Researcher: The site on this C-terminal helicase domain-containing protein from Clostridioides difficile mixes charged and polar side chains with scattered nonpolar ones. How does a nanobody cover such a surface while compensating the polar groups for the water they lose?

The target sequence is: MNPNINHSYLLGEIRDKFTFLRKALAATNPKKAIVFVNNEKNIEVLVSKLNYHNYKAIGIFGNMEKEDRKNAINKFKLGKAKILITTDLSARGLDIVDVSHVFNLDFPKSKNEYLHRCGRTARGNRSGNTISIITKKELDIIKDLQKEFNIVITPKTLQNGELIDIIK

The starting nanobody is: QWQLVESGGGLVQAGGSLRLSCTASGFTISKYLMGWYRQTAGNEREWVAFILSDGRTTYADSVKGRFTISRDNAKNTVYLQMNSLKPEDTAVYYCATHRPGSVFGLSWGQGTPVTVSS

Folding the sequences together gives this model.
């Protein structure tokens, strides 16, 4: 695991995930971010809701028109879009790396997926951030990942527009 | 040129029903997310309902069970069936779409006013 990656998580309920994502994006103001979801069915709603709030998001999913897919990828590469929402499968076909932030809106289903998602940030000598939005079901998985990859995944909360560490 | 034209708004008594229509031109509605927002004076537009490209629907809590979004792909038209109307449903209703490759906000129609009297 690249030691320049800062790992953290936000603990919430499933119904809170969009609000946590939006507030985390506001708090971090990423130069470029990838948001991973496990089910592409949610991408259209997420992108539409973020862009109502002017976050300059684009989505990549399987039934997307070829022209729209090409335009979305180009806008993200050129920096006209700040936030890419996609799945592991759809991201595998994209030559997109060197983002400042990786968000796991849905926690990855395997440790290999976690590793591959993290590989999108902290390129060169830059630091990077991986922020996971989890429910109680993933707490044991977090412990396993910390042991497997010899990393700390810091619990954080949203307070007054900032991500702050949960101490204790 | 993408255009959305709403119709079907008007005055209706509380408990009544109204059906809004949104006809699209310049694109095929089945390929994109379509939706309805509503706005009262001095407030931001409030999300009401979406119909996704795959046909799934989702609703704001305030309208669940009373409103139904649907589409007729042959007519390139999205509908909002509004039942059990309440005075708080009074608003200008806007049809909206989002193109997945766009970083700009939603594309909107001109709006159709709905007034629910008690």
């Amino acid at each position: 695991m690249n030691p320049n990656i800062n790992h953290s998580y936000l603990l919430g309920e499933i119904r809170d995930k969009f609000t946590f994502l939006r507030k985390a994006l506001a708090a971090t103001n990423p130069k470029k971010a990838i948001v991973f979801v496990n089910n592409e069915k949610n991408i259209e709603v997420l992108v539409s809701k973020l862009n109502y709030h002017n976050y300059k998001a684009i989505g990549i999913f399987g039934n997307m028109e070829k022209e729209d897919r090409k335009n979305a990828i180009n806008k993200f590469k050129l920096g006209k879009a700040k936030i890419l929402i996609t799945t592991d499968l759809s991201a595998r076909g994209l030559d997109i790396v060197d983002v400042s932030h990786v968000f796991n809106l849905d926690f990855p289903k395997s440790k290999n997926e976690y590793l591959h998602r993290c590989g999108r940030t902290a390129r060169g000598n830059r630091s990077g951030n991986t922020i996971s939005i989890i429910t109680k079901k993933e707490l044991d998985i977090i412990k396993d990942l910390q042991k497997e990859f010899n990393i700390v995944i810091t619990p954080k909360t949203l307070q007054n527009g900032e991500l702050i560490d949960i101490i204790k | 040129q993408w255009q959305l034209v709403e119709s079907g708004g008007g005055l209706v008594q509380a408990g009544g029903s109204l059906r809004l229509s949104c006809t699209a031109s310049g694109f095929t509605i089945s390929k994109y997310l379509m939706g309805w927002y509503r706005q009262t004076a001095g407030n931001e537009r409030e999300w009401v309902a979406f119909i996704l490209s795959d046909g799934r629907t989702t609703y704001a809590d305030s309208v669940k069970g009373r409103f139904t979004i649907s589409r007729d792909n042959a007519k390139n038209t999205v509908y909002l069936q509004m039942n059990s109307l309440k005075p708080e449903d009074t608003a200008v209703y806007y049809c909206a779409t989002h193109r997945p490759g766009s970083v700009f906000g939603l594309s909107w129609g001109q709006g159709t006013p709905v007034t629910v009297s008690s």

Modeller: That depends on which side chains meet. All structures and outcomes here are computed, so they are plausible predictions that no measurement has confirmed. Numbering runs sequentially along each chain, not by an antibody scheme, and each mutant is compared with the template, the best design so far.

Researcher: What does F50H do in the binder's CDR2?

Modeller: It ranks worse, so F50 stays. Phenylalanine lies against the target's V45, S48 and K49, whereas histidine only grazes V45 and S48. The smaller, more polar ring probably covers this helix face less well.

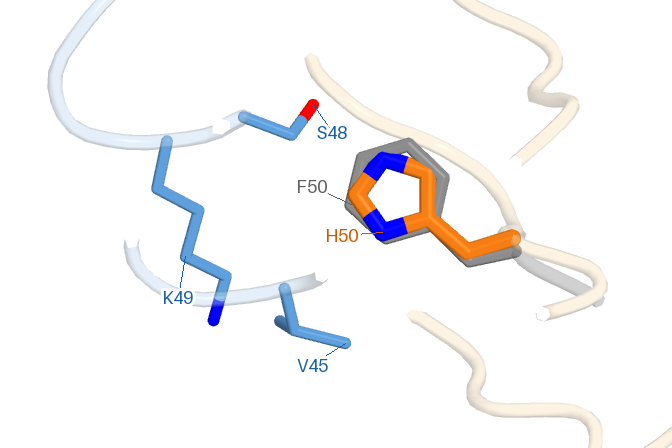
F50H beside target V45, S48 and K49, with the old side chain gray, the new one orange and target residues blue. Each close-up shows one of several predicted models, with close polar atoms joined by dashes; some don't hold up in repeat predictions, and the text doesn't count them.

Researcher: And F104N, in CDR3?

Modeller: The predicted effect is positive, and this mutant becomes the template. Phenylalanine has no consistent partner, and asparagine merely brushes the target's N51, so contacts explain little. Removing an unused hydrophobic ring may suit the loop.

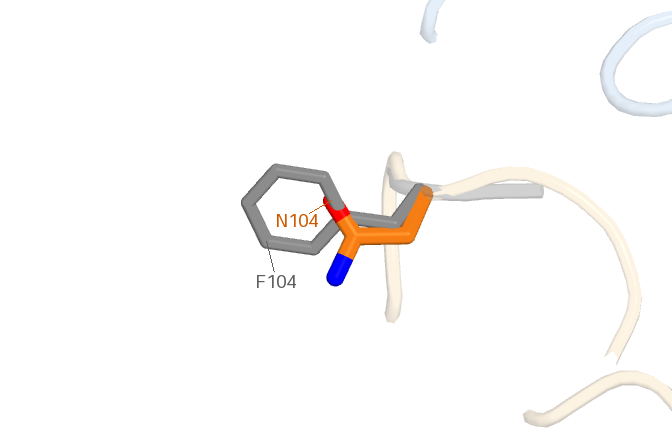
F104N, with no target residue near enough to draw.

Researcher: What about P100I in the same loop?

Modeller: It ranks about the same, and proline is kept. Isoleucine trades proline's packing against target F61 and M64 for contact with E44. Binder V103 gains target I58, while binder Y32 loses its hydrogen bond to target D68, so gains and losses may cancel.

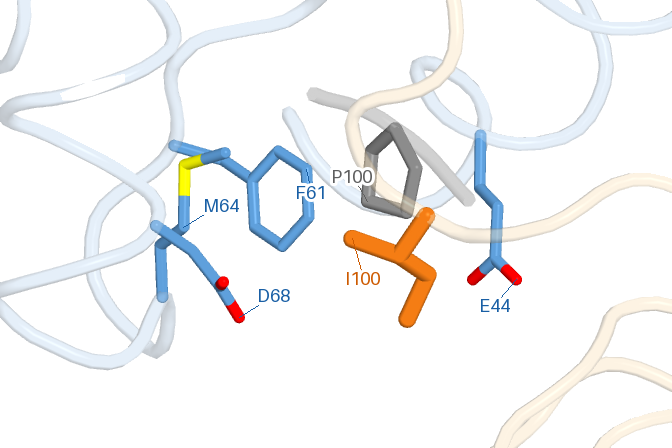
P100I with target E44, F61, M64 and D68.

Researcher: How does the neighboring R99Y fare?

Modeller: It is predicted to destabilize the complex severely, so R99 remains. Arginine rests against the target's D68 and forms a salt bridge with it. With tyrosine, the binder cannot be placed reliably, which suggests that this charge pair anchors CDR3.

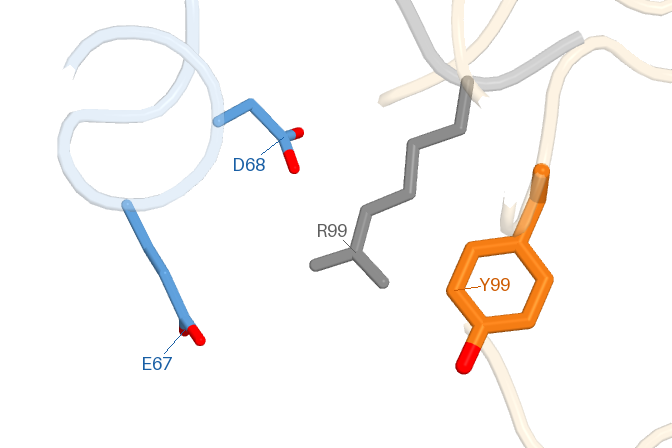
R99Y overlaid on the template's pose, with target E67 and D68.

Researcher: What happens with Y32K in CDR1?

Modeller: It is computed to be unfavorable, and tyrosine stays. A hydrogen bond to target D68 becomes a salt bridge, but binder L33, F50 and P100 lose packing against target V45, K49 and F61, respectively. The new charge pair apparently fails to repay those losses.

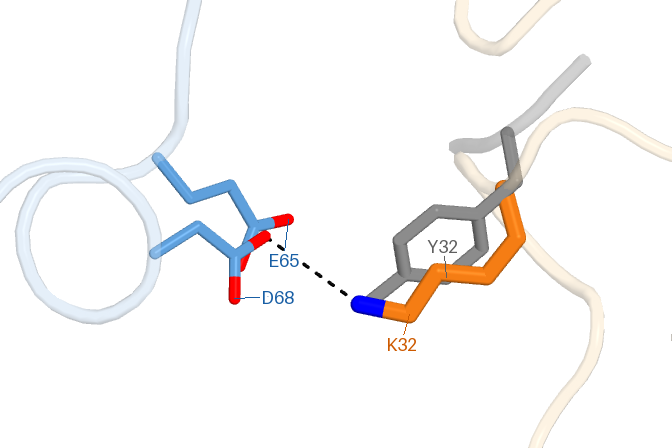
Y32K with target E65 and D68.

Researcher: And L52K in CDR2?

Modeller: The predicted effect is neutral, so leucine is retained. Leucine touches target E44 and V45; lysine keeps V45 and hydrogen-bonds to N42 and the K41 backbone. However, binder R56 loses its own bond to that backbone and sits near K41's like charge, plausibly offsetting the gain.

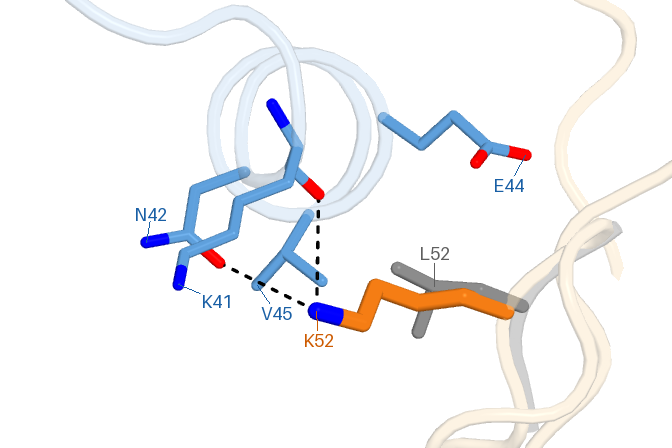
L52K with target K41, N42, E44 and V45.

Researcher: What does R56N do, further along CDR2?

Modeller: The ranking hardly moves, and the template stands. Arginine lies along target K41 and bonds to its backbone, while the shorter asparagine scarcely reaches it. That interaction seems dispensable.

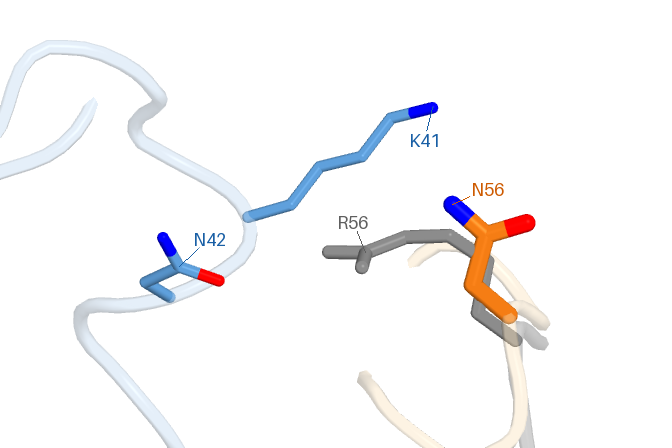
R56N with target K41 and N42.

Researcher: How about H98M in CDR3?

Modeller: It ranks far worse, so histidine stays. H98 fits against target V47, S48 and N51 and hydrogen-bonds to N51. The mutant has no dependable modelled pose, probably because flexible methionine replaces neither the flat ring nor its polar bond.

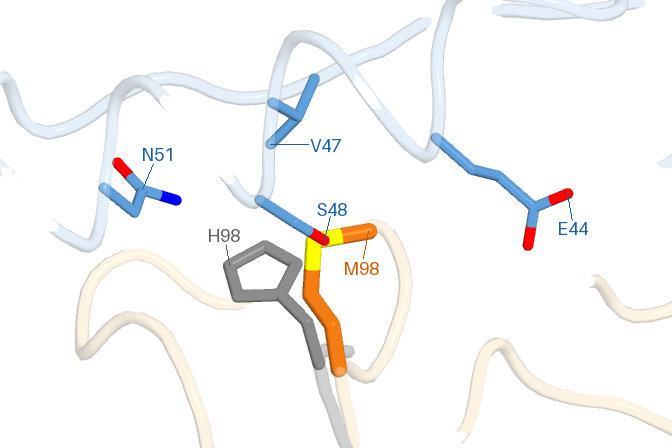
H98M overlaid on the template's pose, with target E44, V47, S48 and N51.

Researcher: What comes of R56Y?

Modeller: It is predicted to diminish binding and is dropped. Tyrosine still touches target K41 but lacks the backbone bond. Binder D54 gains a salt bridge to K41, yet binder K31, Y32 and L52 lose interactions with target E65, D68 and V45, respectively. Since asparagine is tolerated here, these wider shifts are a likelier cause than the missing bond.

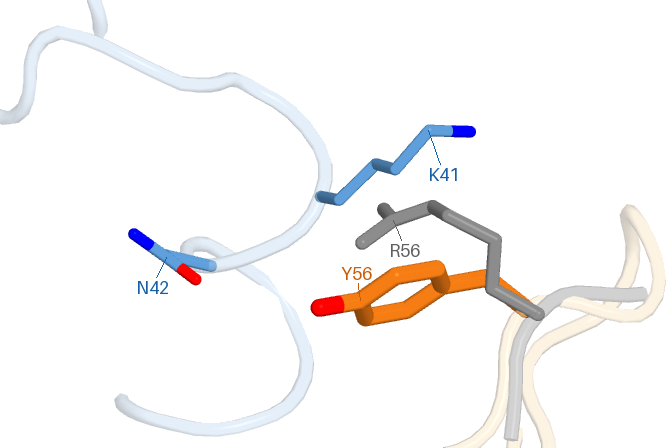
R56Y with target K41 and N42.

Researcher: And V103P in CDR3?

Modeller: This substitution is predicted to stabilize the complex and joins F104N in the template. Valine touches target K56 and A81; proline adds I58, K75 and K80. Backbone hydrogen bonds also form from binder P100 to target G59 and from binder N104 to target N51, while binder G101 switches from target K75 to N71. Proline's restricted backbone may hold the loop in a shape that fits this surface.

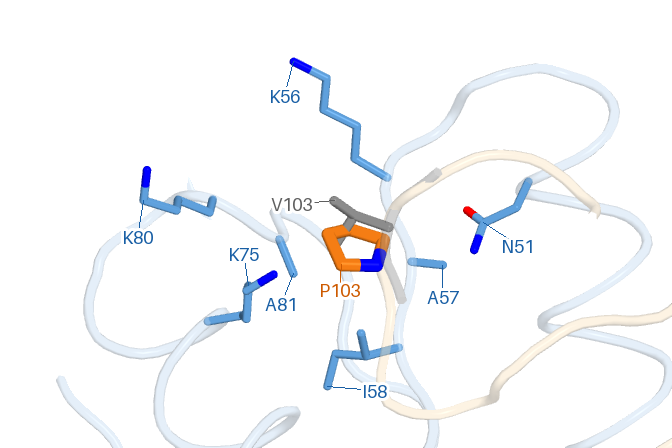
V103P with target N51, K56, A57, I58, K75, K80 and A81.

Researcher: What about S102Y next door?

Modeller: It ranks better and is carried forward. Serine's contact is a backbone hydrogen bond to target N51, whereas tyrosine lies against D68 and N71, and binder G101 gains a backbone bond with target A72. The ring's broad surface plausibly outweighs the losses, which include binder N104's bond to N51 and binder P103's contact with target K80.

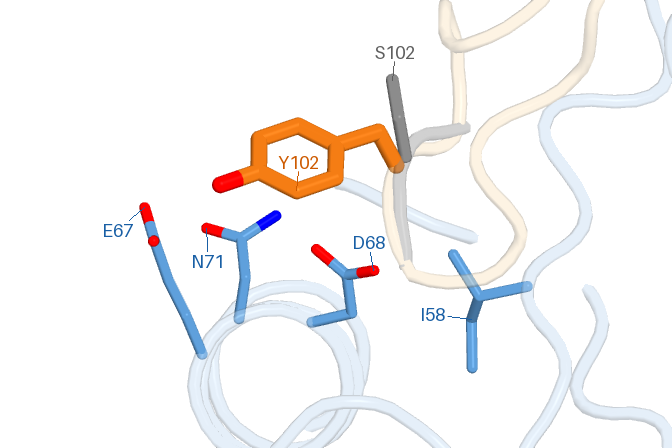
S102Y with target I58, E67, D68 and N71.

Researcher: How does L106P do, late in CDR3?

Modeller: It is computed to make little difference, so leucine stays. Both side chains rest against target Y52, suggesting that either nonpolar shape can serve that aromatic ring.

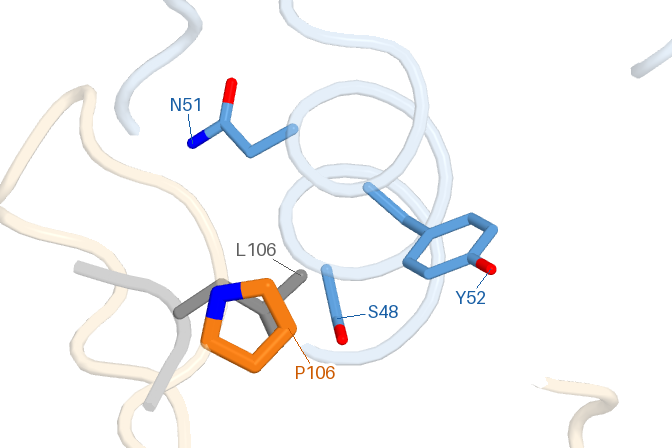
L106P with target S48, N51 and Y52.

Researcher: And Y32R in CDR1?

Modeller: It ranks level with the template and is not adopted. Tyrosine touches and hydrogen-bonds to target D68, while arginine finds no lasting partner, and binder K31 loses its salt bridge to target E65. New packing by binder F50, H98 and P100 may compensate. Positive charge alone therefore seems not to explain the lysine result.

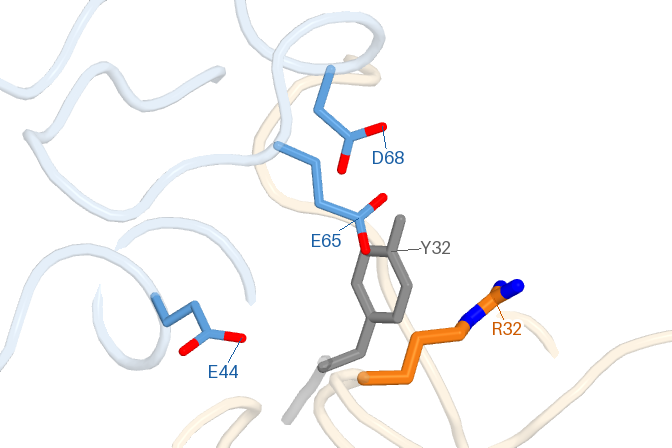
Y32R with target E44, E65 and D68.

Researcher: What does L106D do?

Modeller: The predicted effect is negative, and leucine is kept. Aspartate gives up the packing against target Y52 and only skims N51. Given that proline is tolerated, the position appears to need nonpolar contact, which a short carboxylate supplies poorly.

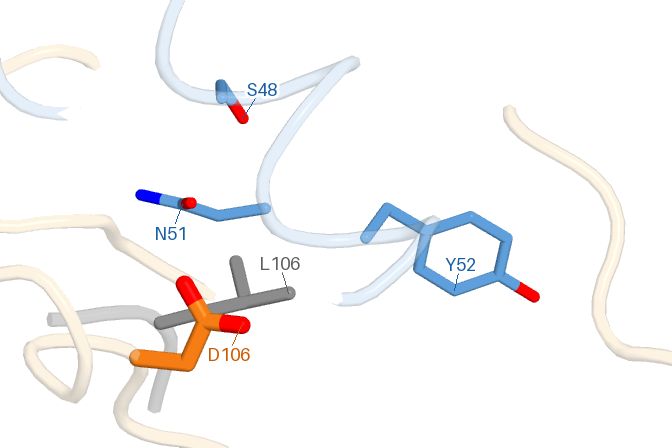
L106D with target S48, N51 and Y52.

Researcher: How about Y102F?

Modeller: Predicted binding is essentially unchanged, and tyrosine remains. Phenylalanine covers the same target residues, D68 and N71. Only the hydroxyl differs, so the advantage over serine probably comes from the ring.

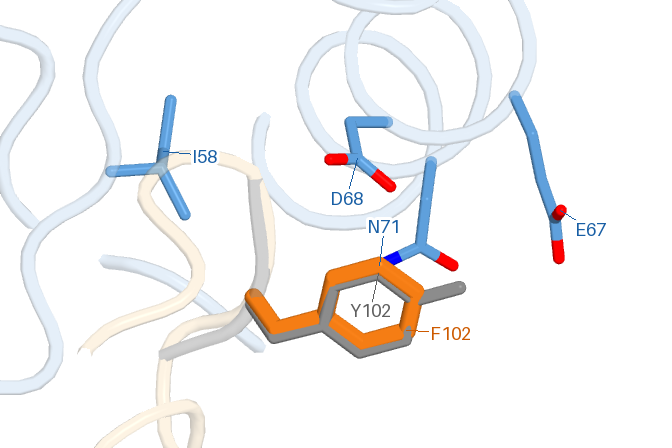
Y102F with target I58, E67, D68 and N71.

Researcher: And K31S in CDR1?

Modeller: It ranks about equally, leaving lysine in place. Serine still touches target E65 and replaces the salt bridge with a hydrogen bond, so a charge seems unnecessary here.

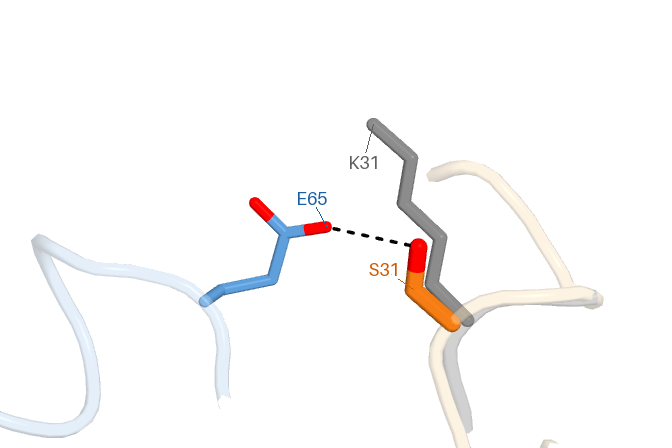
K31S with target E65.

Researcher: Which design is best overall?

Modeller: The one carrying F104N/V103P/S102Y, all in CDR3. It ranks far better than the start, and its interface is predicted with confidence.

Its sequence is: QWQLVESGGGLVQAGGSLRLSCTASGFTISKYLMGWYRQTAGNEREWVAFILSDGRTTYADSVKGRFTISRDNAKNTVYLQMNSLKPEDTAVYYCATHRPGYPNGLSWGQGTPVTVSS

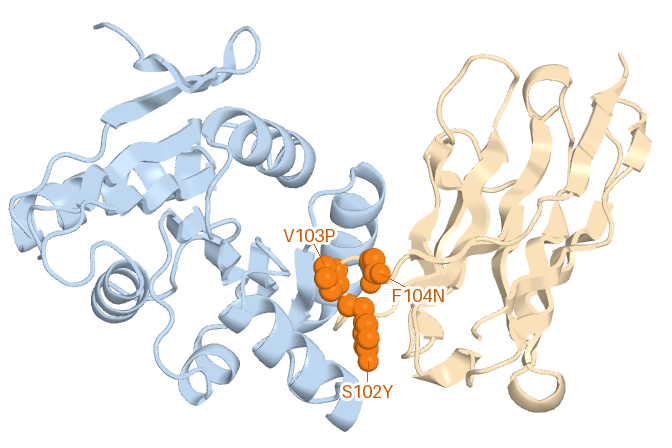
The final complex, with the target pale blue, the binder pale orange and the F104N/V103P/S102Y side chains as orange spheres.

Researcher: What does this target want from a binder?

Modeller: The predictions favor a CDR3 anchored by H98, hydrogen-bonded to target N51, and R99, paired with target D68. They also favor an aromatic ring at binder position 102 against target D68 and N71, proline at 103 against target K56, I58, K75 and A81, and asparagine over phenylalanine at 104. Around that loop, they prefer binder F50 over target V45 and K49, and a nonpolar residue at 106 beside target Y52, which the framework's Y37, R45 and W108 also contact.

Binder positions 31, 52 and 100 tolerate the alternatives tried, while 32 and 56 depend on the replacement. The predictions argue against tyrosine at 99 or methionine at 98 above all, and also against histidine at 50, aspartate at 106, lysine at 32 and tyrosine at 56. An added salt bridge is no assurance of better predicted binding when packing is lost elsewhere.